Side-chain replacements in a minibinder against RelE

The target is the addiction module toxin RelE from Ignavibacteriota.

Target sequence: MAGKKRVFFNETPIKPAHGRAIYKVYFVAEGNSSTVMEAFNAFDEDTKEKIKALIINMATHENYQSPQIKYSLSGYSYGEIRPKPHRFFFFQKCGKNYIFFDYILKKRNTLPDRIYKNINIKKEKYEKEFEEFIKGLQ

Starting binder sequence: SLVYTDEEAKKEAKRLRRWIRRNEKKLKKDKGKKREERRNAIFQAMYMLDLLIFFFFDDDEAAAYRRRRRRLRQ

Structure prediction before any mutation:
């Protein structure tokens, strides 16, 4: 039990302005903690409003584009939402799903490659877990 | 998907808060694997409550909940 942590995917409730959610949005937790939820609890209100608006727009439009969203980082198959200095990392899998799985506070223009490689390790793990999670729903 | 009206979100948040309170009391009596399973269930309920608060509550309501919900444990 100690040292083995269960991964959870929590579908987020969406309040679209005038329509239905086209995508489902999930937030990852592992064990009894989540870096994503810790980030949400630390944000100031301006940052929260920006993050909410981006996620709602991503979920309610087929091809939403914004300077604050990169759907795939160069050299990787995960993306980020970029309200400075915050970076939220996500991937798409198993149809119209966004899975938000990690967060960093990016205080520098450039971070060591090691940081992005570590995020990718998490992404590959959570992607496999998400595939199994979705199979269990069907 | 979980698409809520404001009224539905507030109702679900109240339901989750009551469930969490009941289960925190029960957690004090649990031991071993049952304690760990209940702790995880409480965390997941708190996680959903935080999501509802994040997406549907105004700043004042959210601030009050954030103070209480920063973590399951110290």

Every structure and binding effect described here is predicted by computation, not measured.

1. The first candidate is Q44R+L52G. Binder Q44 lies against target F8 and hydrogen-bonds to target N10, while binder L52, also in helix 2, rests on target P13. The pair is predicted to be strongly deleterious and is dropped. The binder can no longer be placed reliably on the target. Glycine removes a nonpolar side chain and tends to loosen helices, a plausible cause, but the two replacements are not tested separately.

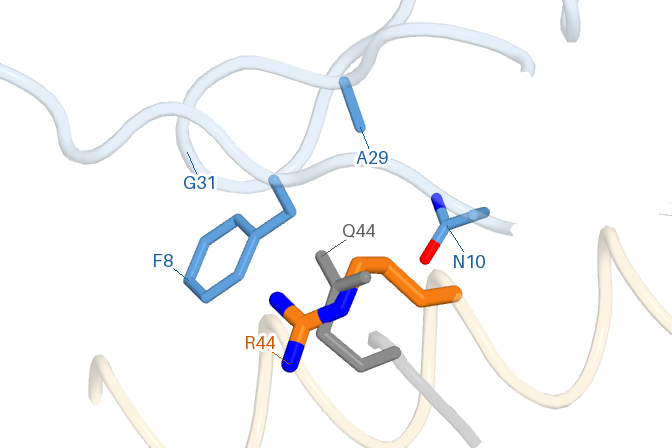
Q44R near target F8, N10, A29 and G31, with the old side chain gray, the new one orange and target residues blue. In every panel, a dashed line is a polar contact in that particular model; the text follows the consensus of the predictions, so the two can differ.

2. In L2V+F54Y, the binder's original L2 touches target E11 and P13 and pairs its backbone with target I14. Binder F54, in helix 2, meets target F40, K48 and K52. Predicted affinity falls, so the starting design stays. No dependable bound arrangement emerges, which leaves no contacts to show whether the shorter loop residue or the added hydroxyl is responsible.

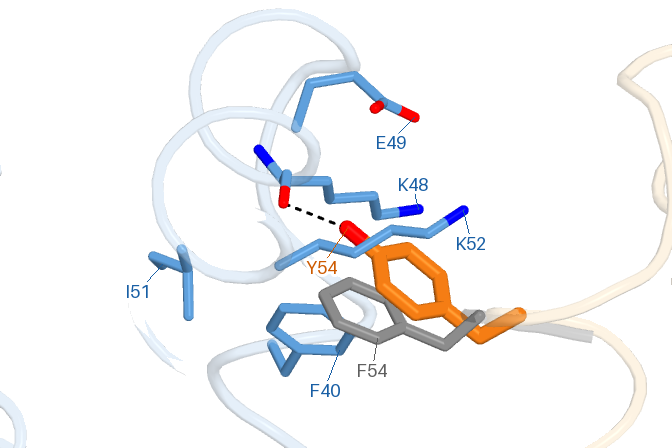
F54Y beside target F40, K48, E49, I51 and K52.

3. Y47D replaces a helix 2 tyrosine that spans target N10, F27, V28, A29, S34 and M37, hydrogen-bonding to S34 and the V28 backbone. The replacement is predicted to be neutral and is not kept. Binder D47 hydrogen-bonds to target N10, binder R73 gains a bond to the target N32 backbone, and binder F43 loses target A29 and S33. The new polar contacts may offset the missing ring, or the ring may contribute less than its reach suggests.

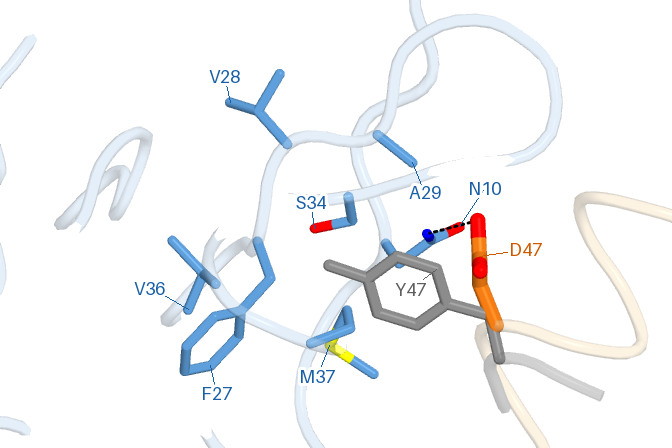
Y47D among target N10, F27, V28, A29, S34, V36 and M37.

4. Q44M+F55Y changes the binder glutamine facing target F8 and N10, and the phenylalanine lying against target T12, K52, I55 and I56. This candidate comes out behind in the prediction and is set aside. Its placement on the target is uncertain. Methionine cannot reproduce the amide's hydrogen bonding, and a hydroxyl may be costly in largely nonpolar surroundings, so either could contribute.

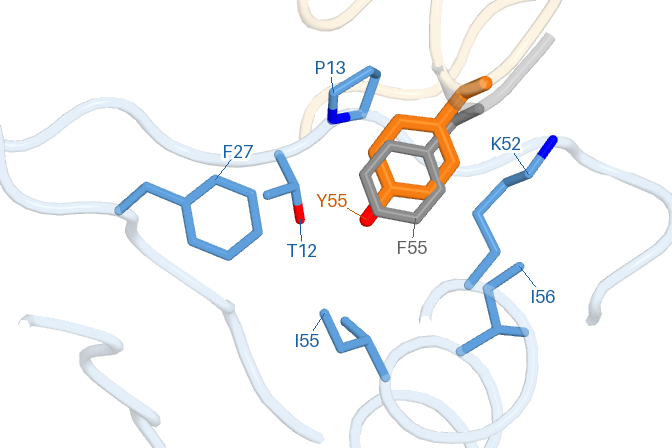
F55Y with target T12, P13, F27, K52, I55 and I56.

5. Y4L+F54D alters the binder's loop tyrosine on target P13 and its ring next to target F40, K48 and K52. Predicted affinity is essentially unchanged, and neither replacement is retained. Binder L4 pairs its backbone with target I14. Binder D54 still touches target F40 and forms a salt bridge with target K48, while binder Y47 trades target N10 and F27 for S33 and E38. The charge pair may compensate for lost nonpolar surface.

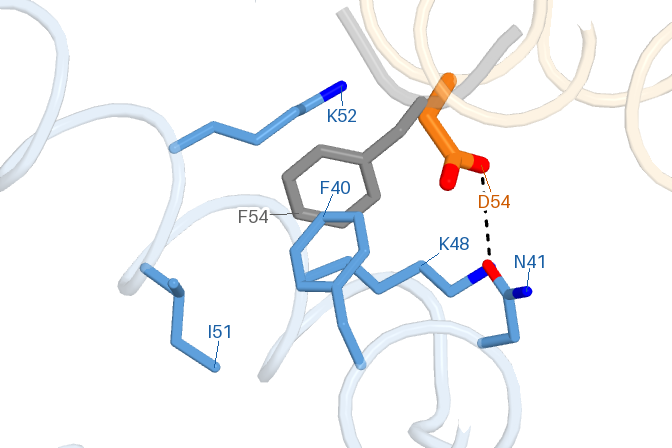
F54D next to target F40, N41, K48, I51 and K52.

6. V3R+Y47F replaces the binder valine on target P16 and removes the hydroxyl that bonds to target V28 and S34. The calculation has no real preference, so the starting design stands. Binder R3 only grazes the target, while F47 keeps the tyrosine's neighbors without its hydrogen bonds. Those bonds seem to add little, perhaps because water satisfies the same groups about as well.

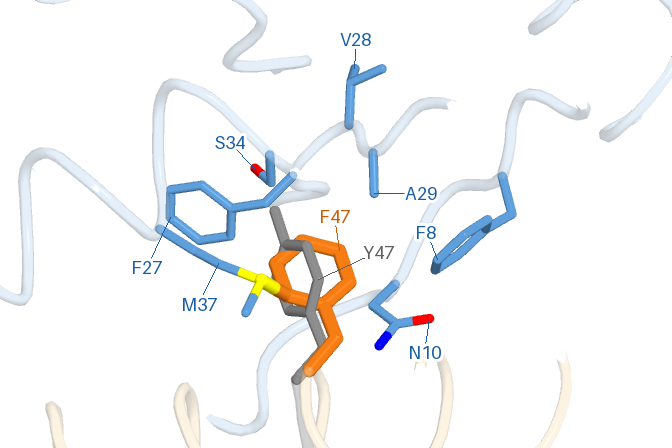
Y47F amid target F8, N10, F27, V28, A29, S34 and M37.

7. F54I changes only the binder ring that meets target F40, K48 and K52. It is predicted to be beneficial, and this candidate becomes the best design so far. Binder I54 keeps target F40 and K52, including the backbone hydrogen bond to K52, but leaves K48. Binder F43 loses target A29, and binder Y47 loses target N10 and F27. A compact, branched side chain may fit better beside target F40, though the contacts alone do not explain the gain.

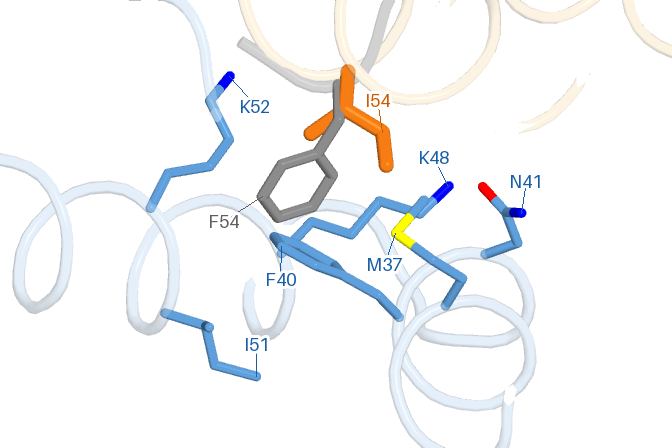
F54I alongside target M37, F40, N41, K48, I51 and K52.

8. V3I+I54Y enlarges both the binder valine on target P16 and the isoleucine on target F40 and K52. The calculation disfavors the pair, and I54 stays. Binder I3 has no lasting target contact. Binder Y54 adds hydrogen bonds to the target K48 and E49 backbones, but binder M48 and L52 both lose target P13. Accommodating the tyrosine may shift helix 2 away from that proline.

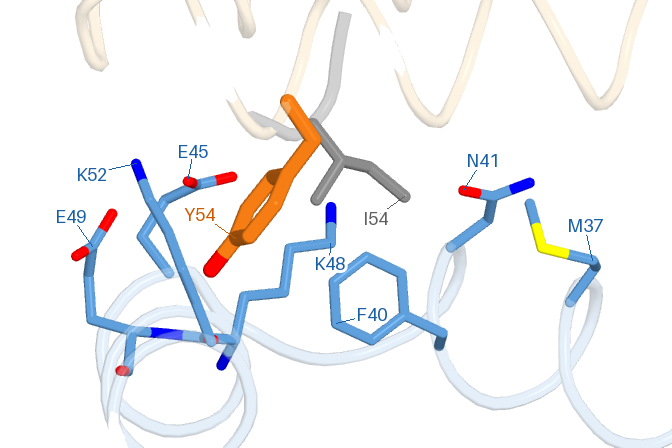
I54Y with target M37, F40, N41, E45, K48, E49 and K52.

9. M48W replaces a helix 2 methionine that rests on target P13 in the best design so far. Predicted affinity falls sharply, and the methionine is kept. The calculation finds no trustworthy arrangement of the complex. A rigid indole probably cannot fit where the flexible methionine lies against the target loop.

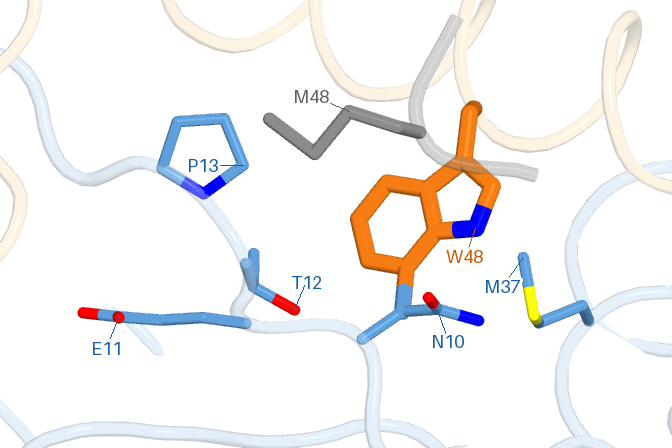
M48W near target N10, E11, T12, P13 and M37.

10. S1W+L2Y changes the binder's N-terminus, where S1 brushes target E11, A21 and K24, and L2 contacts target E11, P13 and the I14 backbone. The pair is predicted to be deleterious and is discarded. Binder W1 settles against the residues serine only brushed, but Y2 retains just faint contact with target E11 and I14. The added surface at the tip apparently fails to repay the loss of leucine's packing and backbone pairing.

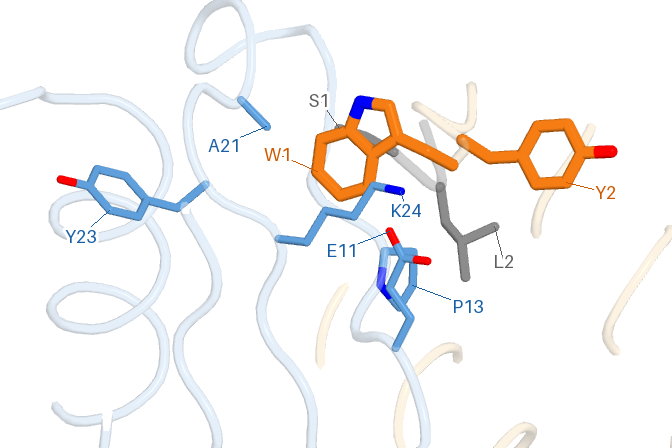
S1W+L2Y beside target E11, P13, A21, Y23 and K24.

11. In T5S+L51M, binder T5 has no consistent target partner, while binder L51, in helix 2, touches target N10, P13 and M37. The candidate comes out behind in the prediction and is not carried forward. Binder M51 reaches target T12, P13, F27 and M37, and contacts shift around binder F43 and Y47. These changes offer no clear explanation, although ordering a more flexible side chain may carry a cost.

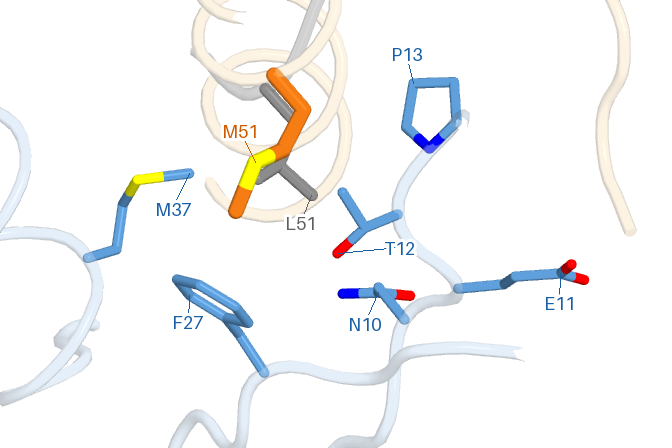
L51M among target N10, E11, T12, P13, F27 and M37.

12. F43I+D50E changes two helix 2 residues, a phenylalanine against target N32 and an aspartate hydrogen-bonded to target N41. Predicted affinity rises, and both replacements join F54I. Binder I43 meets target F8, while E50 keeps the bond to target N41 and also touches target M37. Binder Y47, L51 and F55 gain target N10, T12 and P13, respectively, though binder M48 loses P13. The helix may seat more closely, but neither replacement can be credited alone.

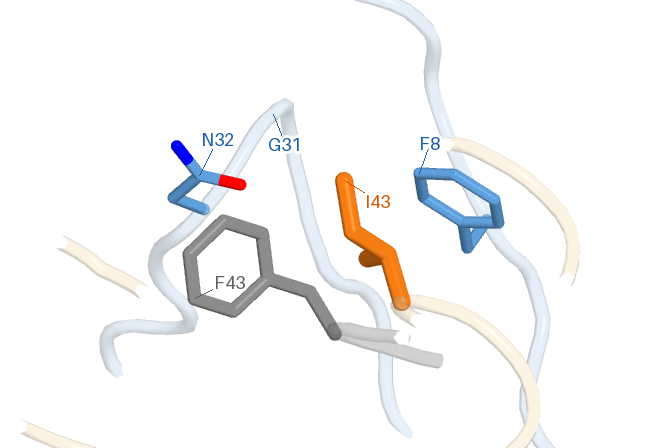
F43I with target F8, G31 and N32.

13. Q44R+Y47N replaces the binder glutamine at target F8 and N10, and the tyrosine that now touches target F8, N10, A29 and M37 and bonds to the G31 and S33 backbones. The calculation favors this candidate, making it the best design so far. Binder R44 lies on target F8 despite the nearby positive charge of target R6. Binder N47 keeps target N10 and the G31 bond, and binder I43 gains target G31 and N32. A smaller residue at 47 may let the helix approach that loop. Arginine is evidently tolerated here, which casts suspicion on L52G in candidate 1, although the background differs.

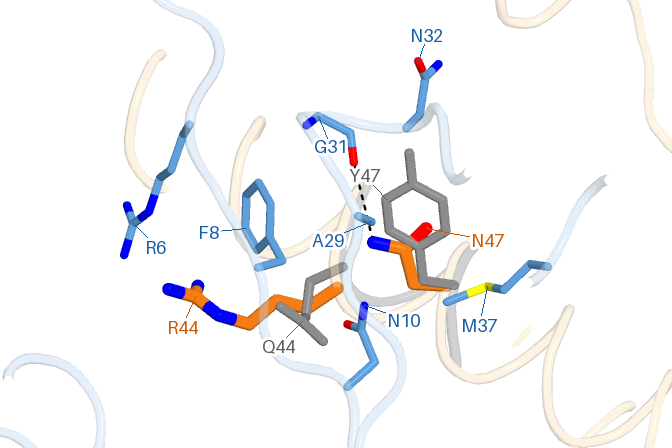
Q44R+Y47N near target R6, F8, N10, A29, G31, N32 and M37.

14. I43R+D58L alters the binder isoleucine against target F8, G31 and N32, and a loop aspartate that skims target E45. The prediction puts this candidate behind, so neither replacement is kept. Binder R43 retains target F8 and G31 and hydrogen-bonds to N32, while binder L58 finds no stable partner. Links from binder N47, D59 and R66 to target G31, K48 and N41, respectively, disappear. These polar losses probably outweigh the new bond.

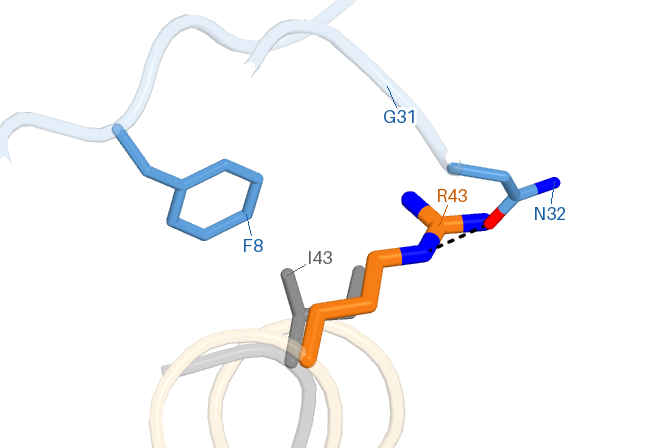
I43R next to target F8, G31 and N32.

15. In V3N+E50M, binder V3 starts against target I14 and P16, and binder E50 against target M37. Predicted affinity falls, leaving the best design so far unchanged. Binder N3 keeps only target P16, and M50 stays on target M37. Binder F55 gains contacts and takes over the backbone bond to target K52 from binder I54, while binder L51 loses target T12. Poorer nonpolar contact in the loop or a shifted helix could account for the result.

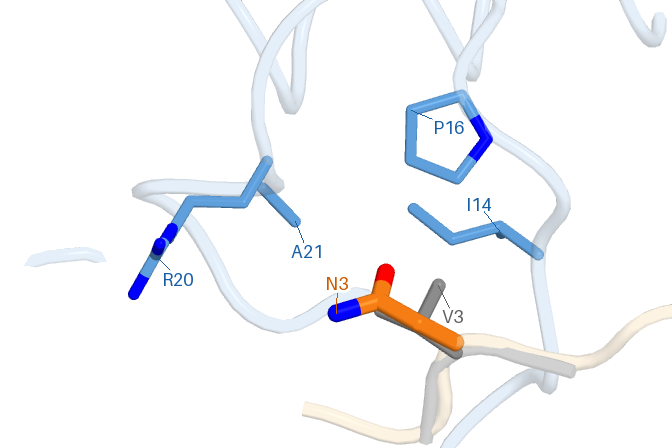
V3N alongside target I14, P16, R20 and A21.

16. N40E+R73D replaces a helix 2 asparagine touching target R6 and F8, and a helix 3 arginine in marginal contact with target N32. The pair comes out ahead in the prediction and is carried forward. Binder E40 forms a salt bridge with target R6, while D73 makes no persistent contact. Binder M46 gains target N32, and binder L52 loses target P13. The salt bridge is the likeliest contributor and may ease repulsion between target R6 and binder R44, though N40E is not tested alone.

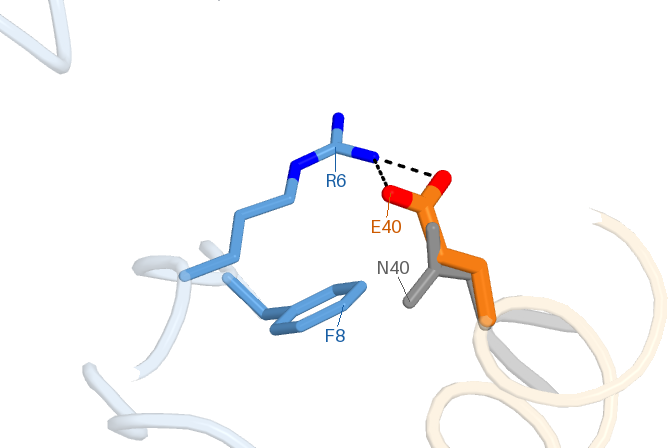
N40E beside target R6 and F8.

17. L2K+D58T changes the binder leucine that touches target E11 and P13 and pairs with the I14 backbone, along with the aspartate at the edge of target E45. The candidate is disfavored by the calculation and dropped. Binder K2 preserves the backbone pairing but loses the packing, and T58 remains peripheral. Binder S1, E40 and L52 gain target I14, F8 and P13, respectively. Lysine may prefer solvent to the surface that leucine covers.

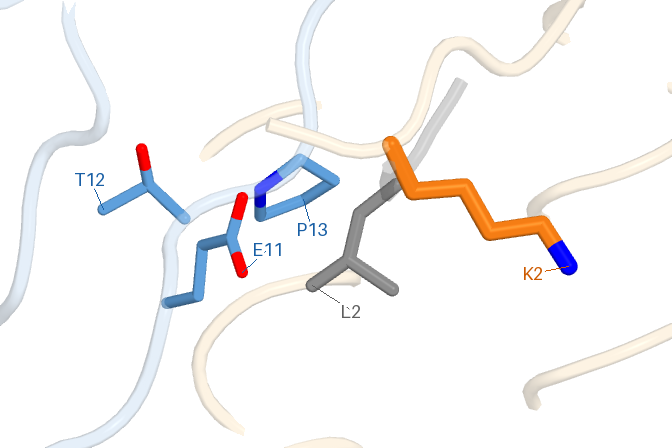
L2K with target E11, T12 and P13.

The best design overall is candidate 16, which carries N40E+F43I+Q44R+Y47N+D50E+F54I+R73D. It comes out far ahead of the starting design in the prediction, and its interface is modelled with confidence.

Final binder sequence: SLVYTDEEAKKEAKRLRRWIRRNEKKLKKDKGKKREERREAIIRAMNMLELLIIFFFDDDEAAAYRRRRRRLDQ

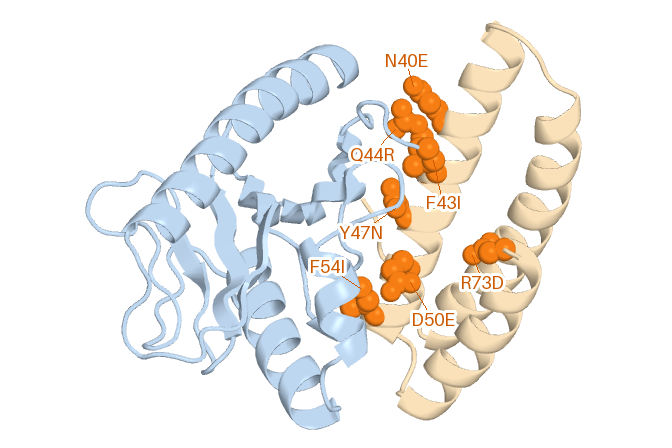
The whole final complex, with the target pale blue, the binder pale orange and side chains that differ from the start as orange spheres.

Against this target, the predictions favor a nonpolar core on binder helix 2, where L51, I54, F55 and F56 cover target T12, P13, F27, M37 and F40. Isoleucine at binder position 54 is the only gain traced to a single replacement. The binder's N-terminal loop adds backbone pairing with target I14, supported by nonpolar L2 and V3, and binder D6 forms a salt bridge with target K15. From helix 3, binder D59 and R66 make polar links to target K48 and N41.

Toward target F8, N10, G31 and N32, the favored binder combination is a compact I43, a long R44 and a small polar N47. An aromatic ring at 47 appears dispensable. The predictions also favor binder glutamates at 40, opposite target R6, and at 50, against target M37. Each of these gains comes from a paired replacement, so individual contributions remain uncertain.

The clearest thing to avoid is tryptophan at binder position 48. The calculation also disfavors candidates with glycine at 52, tyrosine at 54 or 55, methionine at 50 or 51, arginine at 43, or any tested substitute for L2, although each of these has a partner replacement that may share the blame. Overall, the predictions favor side chains that fit without disturbing the binder's other contacts, rather than those that simply touch more of the target.